The binder covered a surface formed by a β-strand and an adjacent helix of its target, the FDX-ACB domain of the phenylalanine–tRNA ligase beta subunit from Mycoplasmoides gallisepticum. All structures and effects on binding described here were estimates from prediction, and none was measured.

The target sequence was: DHYQEVTRDITFQLKNEVDFNSFINVINSFNKLSKWEIISIFDATNQIDTNKTYQPTKYTVRCYLKQGDKTYTTKEINQIFDELIDLMKTKQILI

The starting 70-residue minibinder was: NLLEEEEEEEDRYLSKEEIEEMLEELRRKYGGSRAFREVKDIFEGAIQGKFRIRRTVLIKLYRYVIEANQ

Predicted structure:
Amino acid sequence: DHYQEVTRDITFQLKNEVDFNSFINVINSFNKLSKWEIISIFDATNQIDTNKTYQPTKYTVRCYLKQGDKTYTTKEINQIFDELIDLMKTKQILI
Amino acid sequence: NLLEEEEEEEDRYLSKEEIEEMLEELRRKYGGSRAFREVKDIFEGAIQGKFRIRRTVLIKLYRYVIEANQ
Repeated sequence: DHYQEVTRDITFQLKNEVDFNSFINVINSFNKLSKWEIISIFDATNQIDTNKTYQPTKYTVRCYLKQGDKTYTTKEINQIFDELIDLMKTKQILI
Repeated sequence: NLLEEEEEEEDRYLSKEEIEEMLEELRRKYGGSRAFREVKDIFEGAIQGKFRIRRTVLIKLYRYVIEANQ
């Protein structure tokens, strides 16, 4: 019963008005992940502007799938992550 | 699933206490700034265990707050 956890890295931008707690809550509601981590950010700030919110930052997140009764195919893994991305877009988290 | 304590973990991540120290320093020095408010939730979420976060990401956020207030 030694099953390897499947991981995928996803990179995305949050919409400008989205607070980070809203993002955390949405990704934590996706029940097919066992855990996730922020592994990198990319700050595309080109100028300092005191009148704007934080510049769009790309996040790279490593997601760990829950182990199931079987080994996932690549197609199944892609479908699971399409579901996650669609959820975040439906909740208006991602650009 | 449970990450065991390893030297690799220590190299890639800050301890909860280290993250708390970074947040407290930023709060003390820049607590009223917009840049601090933008990153506060990330530091707090990591401290609360809502997700894991690499040391390098926290250092970038820390530097962002400092640079935005210079």

The starting binder laid a loop along the target strand from Trp36 to Ile41, with two helices flanking the contact. Each design was made from the reference, the best binder so far, and its mutations were carried forward only if it became the new reference.

The interface after the loop mutation F51W was predicted to be far less stable. The binder's Phe51 had nestled among Phe20, Ile24, Trp36 and Ile38 of the target, whereas the tryptophan design could not be placed with confidence. The larger indole probably did not fit this hydrophobic pocket.

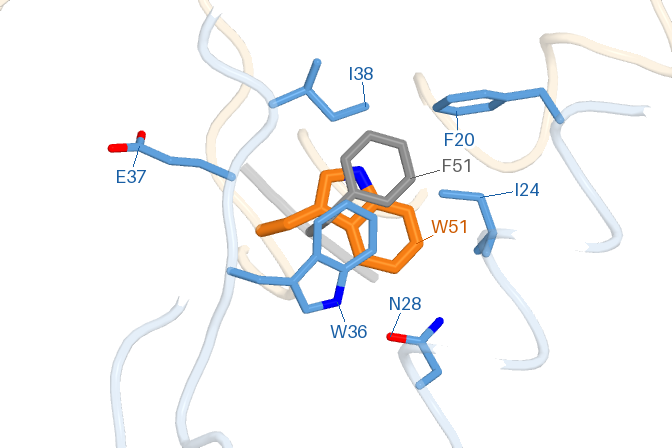
F51W beside target Phe20, Ile24, Trp36 and Ile38, with the old side chain gray, the new one orange and target residues blue. Dashes in these pictures mark polar contacts in a single prediction; only those that persist from model to model count as bonds in the text.

When it came to the neighboring K50E, predicted binding stayed about where it was. Lysine had rested against the target's Ile24, while glutamate only grazed Ile24, Asn28 and Trp36. Tolerance of a charge reversal suggested that this side chain contributed little.

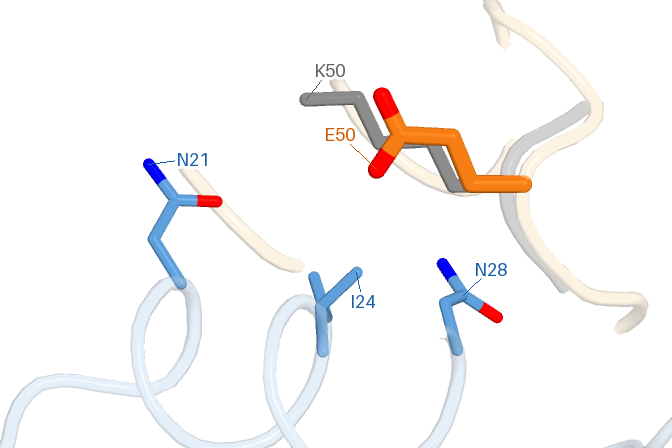
K50E with target Asn21, Ile24 and Asn28.

With Y13N and I53V, both in loops, the binder was expected to rank alongside the reference. Asparagine lost the tyrosine's hydrogen bond to target Glu37, but valine, β-branched and nonpolar like isoleucine, preserved the packing on target Ile38. The binder's Arg52 also approached the like-charged Lys35 of the target.

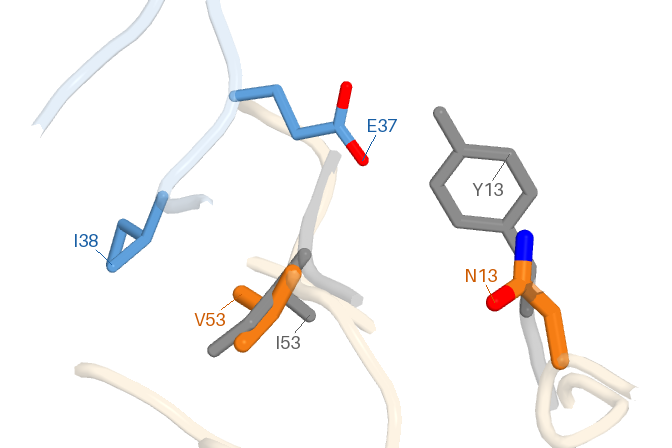
Y13N and I53V with target Glu37 and Ile38.

Assessed in silico, K60E in the fourth helix looked like a downgrade. Lysine had packed against the target's Ile41 and donated a hydrogen bond to its backbone. Glutamate, shorter and unable to donate that bond, merely brushed Ile41 and Thr45, and the binder's Val57 lost contact with target Ile38.

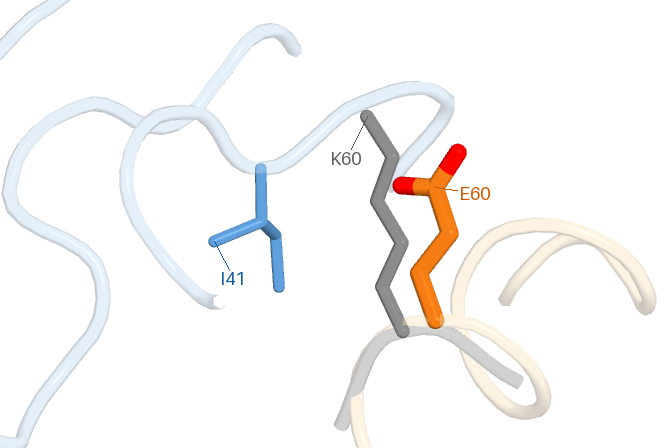
K60E with target Ile41.

After I53P, the complex was predicted to form far less readily. Isoleucine had packed on target Ile38, but with proline no reliable binding arrangement emerged. Its ring may have distorted the backbone between binder residues 52 and 54, both of which hydrogen-bonded to the target strand.

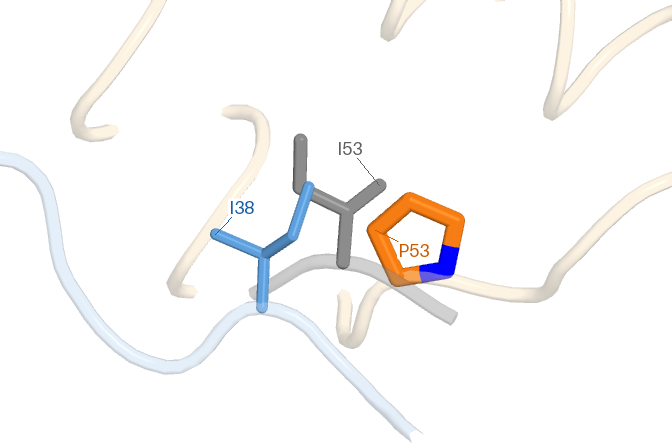
I53P with target Ile38.

The interface after Y13F was modelled as less stable. Removing the hydroxyl abolished the hydrogen bond to target Glu37; the binder's Arg52 also neared target Lys35, and its Val57 left target Ile38. Since the Y13N design had lost the same bond without penalty, that loss alone did not explain the result.

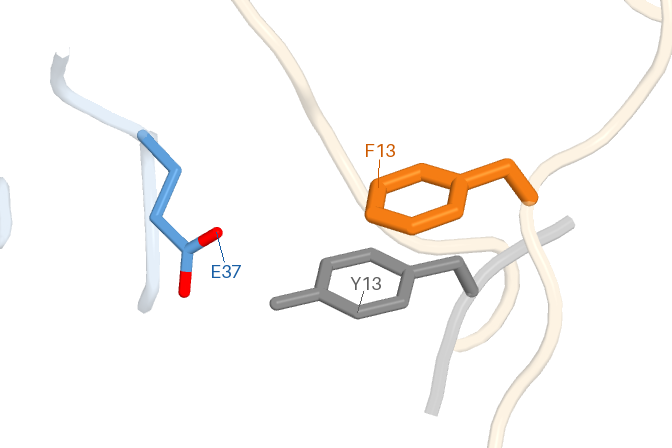
Y13F with target Glu37.

As for D41M in the third helix, computed binding was essentially unchanged. Aspartate had hydrogen-bonded to the target's Asn21, whereas methionine lay against its Asp19, Phe20 and Asn21. Broader packing apparently made up for the polar contact.

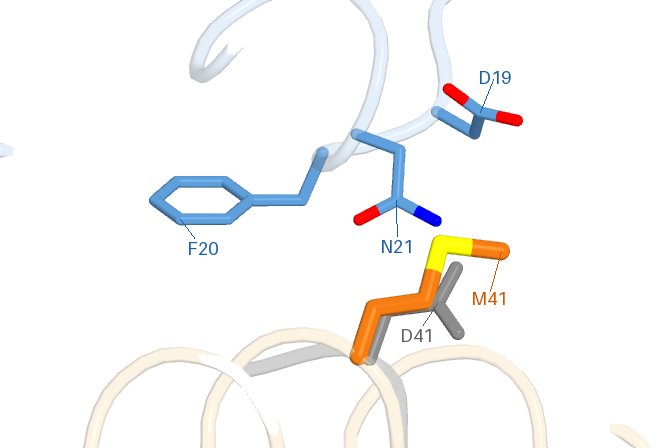
D41M with target Asp19, Phe20 and Asn21.

With I53L, the binder was predicted to rank level with the reference. Leucine made no lasting contact in place of isoleucine's with target Ile38, and the binder shifted, losing hydrogen bonds to target Asn21 and Trp36 and the packing of its Phe51 on target Phe20. New contacts with the target's Ile38, Tyr54 and Thr57, made by the binder's third helix and its vicinity, may have compensated.

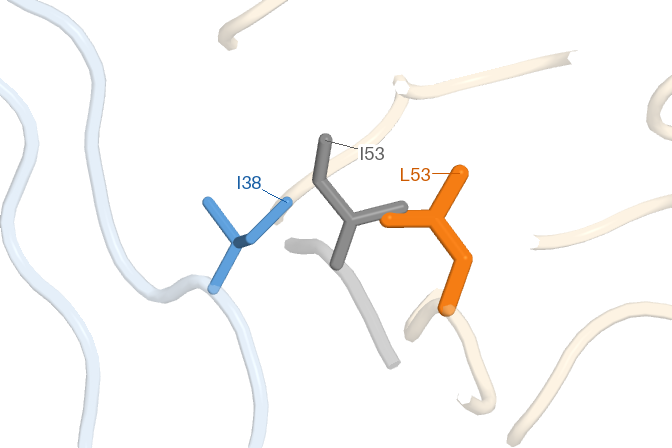
I53L with target Ile38.

Checked computationally, I53T appeared to weaken the binder. Threonine replaced packing on target Ile38 with a hydrogen bond to its backbone. The binder shifted, and although its Asp41 gained contacts, its Arg54 lost both a backbone bond to target Ile38 and packing on Ile39. As the similarly shaped valine had been tolerated, polarity was the likely cause.

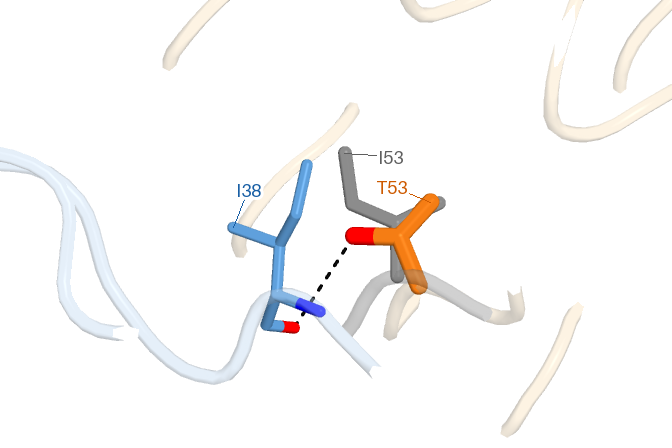
I53T with target Ile38.

When the loop received F51K and R54Q, the complex was expected to form much less readily. The model could not settle on a placement. Lysine put a charge where phenylalanine had filled the hydrophobic pocket, and glutamine could not reproduce arginine's salt bridge to target Glu37. Either was a plausible cause, and this design did not separate them.

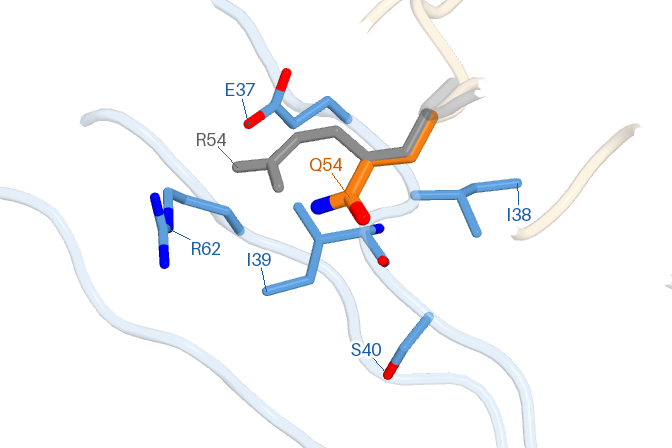
R54Q, laid onto the earlier design's pose, with target Glu37, Ile38, Ile39 and Arg62.

The interface after I53Y was computed to be much less stable. The compact contact with target Ile38 gave way to an uncertain placement of the binder, suggesting that there was no room for a large aromatic ring.

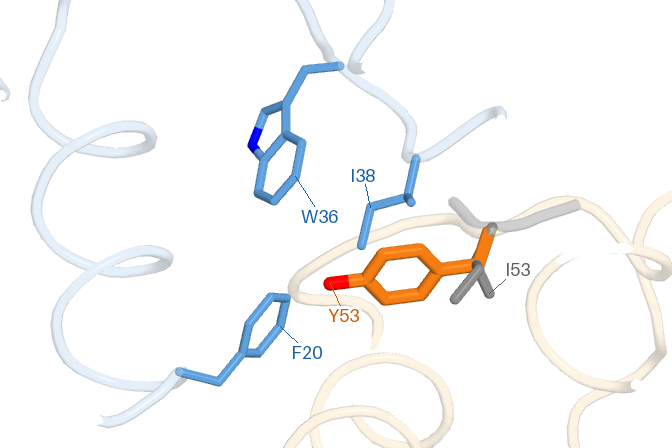
I53Y, laid onto the earlier design's pose, with target Phe20, Trp36 and Ile38.

In the case of R52V in the loop and T56W in the fourth helix, predicted binding held roughly steady. Valine retained arginine's backbone bonds to target Trp36 and Ile38 and its packing on Glu37. Where threonine had scarcely reached target Ile39, tryptophan hydrogen-bonded to its backbone and lay on Ser40. The binder's Val57 and Lys60, however, each lost a packing contact, perhaps cancelling the gain.

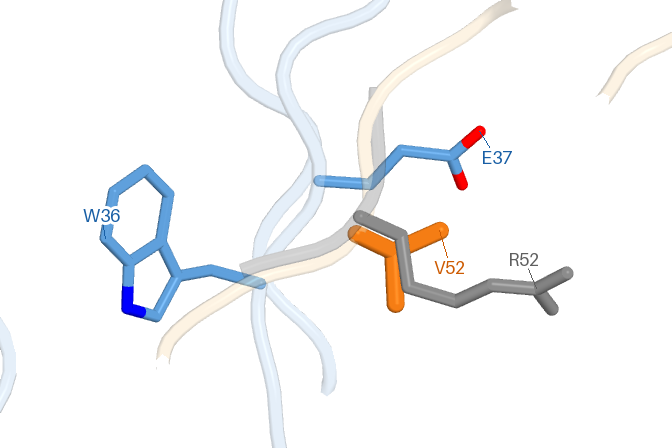
R52V with target Trp36 and Glu37.

With the loop mutations L14F and R52S, the binder was predicted to rank above the reference, and it became the new one. Neither residue at position 14 touched the target consistently. Serine kept the backbone bonds to target Trp36 and Ile38 and the contact with Glu37, against which the binder's Arg54 now also packed. These small differences did not clearly explain the gain, and neither mutation could be credited alone.

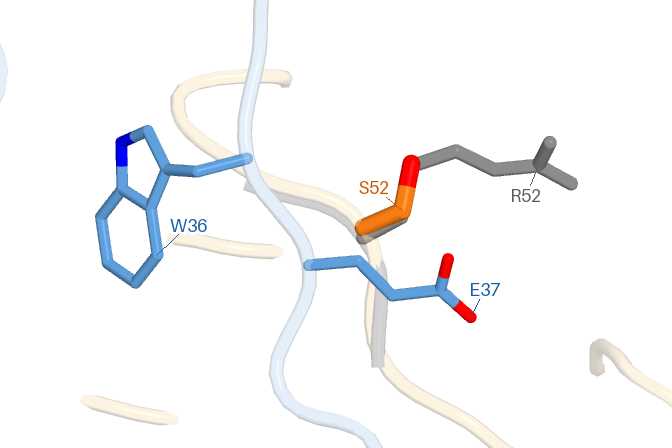
R52S with target Trp36 and Glu37.

Evaluated in silico, L61H in the fourth helix seemed to make little difference. Leucine's packing on target Ile41 was exchanged for packing and a hydrogen bond with target Tyr59, while the binder's Arg54 and Val57 each lost a contact. The trade was apparently even.

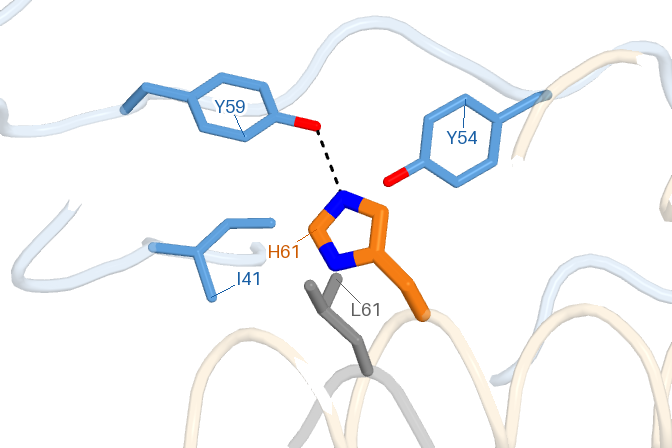
L61H with target Ile41, Tyr54 and Tyr59.

Following R54L, the complex was predicted to form more readily, and this design became the reference. Arginine had formed a salt bridge with target Glu37 but also lay near the positively charged target Arg62. Leucine kept the backbone bond to target Ile38 and the packing on Ile39. Relief of repulsion, together with a nonpolar partner for Ile39, plausibly outweighed the loss of the salt bridge and of packing between binder Tyr13 and target Glu37.

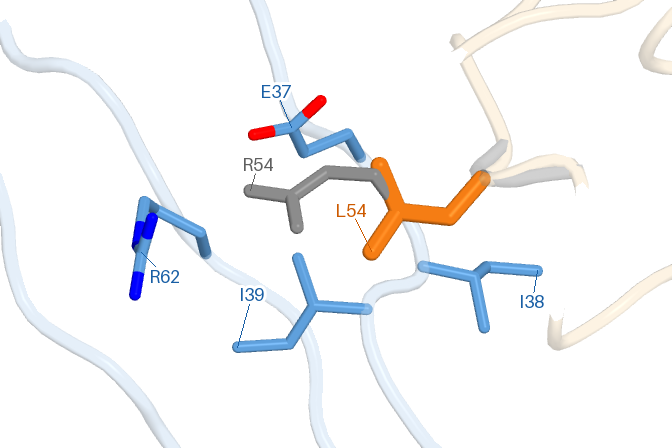
R54L with target Glu37, Ile38, Ile39 and Arg62.

The interface after L61Y was predicted to be less stable. Tyrosine maintained leucine's contact with target Ile41 and also reached target Tyr54, while the binder's Glu38 and Tyr64 gained packing. The contacts did not account for the decline, which showed that touching more of the target was no guarantee of improvement.

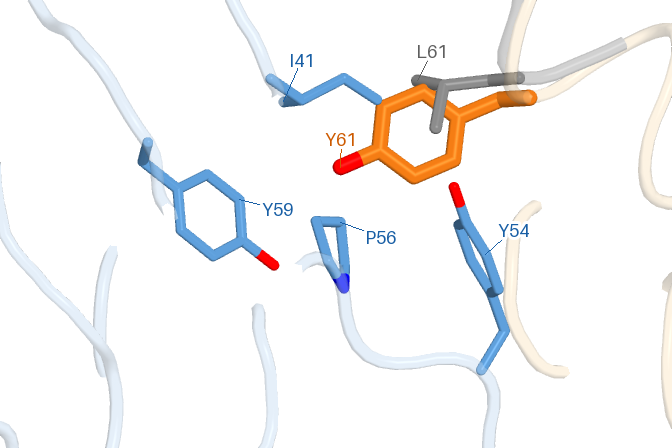
L61Y with target Ile41, Tyr54, Pro56 and Tyr59.

When it came to I53K and L54H, modelled binding became far worse. The original side chains had packed on target Ile38 and Ile39, respectively, and their replacements yielded no dependable arrangement. Setting charged and polar groups against these nonpolar residues was probably costly, although the share of each mutation was unknown.

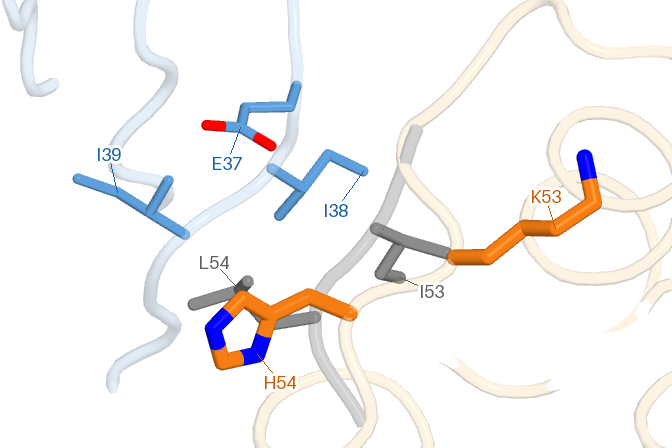
I53K and L54H, laid onto the earlier design's pose, with target Glu37, Ile38 and Ile39.

With Y64K in the fourth helix, the binder was expected to rank above the reference, which it replaced. Tyrosine had only leaned on target Thr45, whereas lysine formed a salt bridge with target Asp43 and a hydrogen bond to Thr57. A flexible, positive side chain appeared better matched to this polar patch.

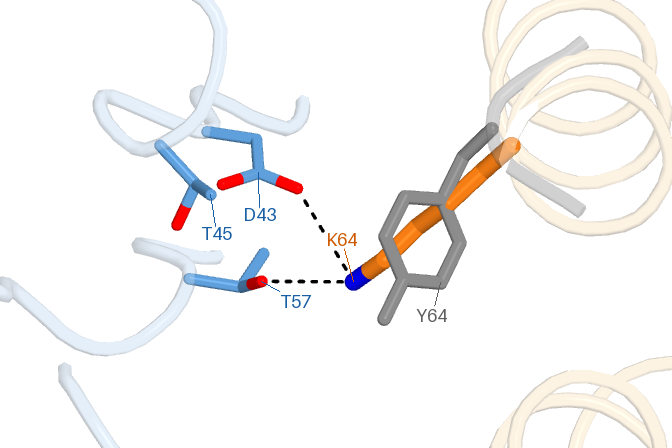
Y64K with target Asp43, Thr45 and Thr57.

The best design thus carried L14F, R52S, R54L and Y64K. It was predicted to bind far better than the starting binder, with a confidently modelled interface.

Its sequence was: NLLEEEEEEEDRYFSKEEIEEMLEELRRKYGGSRAFREVKDIFEGAIQGKFSILRTVLIKLYRKVIEANQ

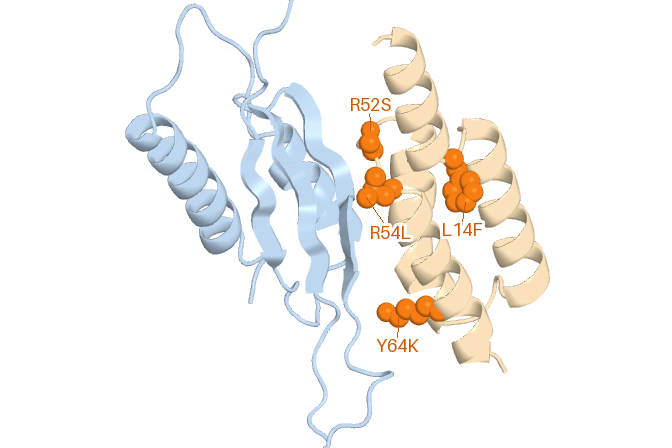
The final complex, with the target pale blue, the binder pale orange and the side chains that differ from the start as orange spheres.

Overall, the predictions favored a binder loop that paired with the backbone of target Trp36 and Ile38 through positions 52 and 54, anchored by closely fitting nonpolar side chains. These were phenylalanine at 51 in the pocket by target Ile24, Trp36 and Ile38, a modest aliphatic residue at 53, and leucine rather than arginine at 54, near target Ile39 and Arg62. In the binder's fourth helix, Val57 and Leu61 covered the rest of the strand, and lysine was favored at 60 by target Ile41 and at 64 by target Asp43. Binder positions 41, 50 and 52 were more permissive. The predictions argued against tryptophan at 51; proline, threonine or tyrosine at 53; phenylalanine at 13; glutamate at 60; tyrosine at 61; and, less certainly, positive charge at 51 or 53.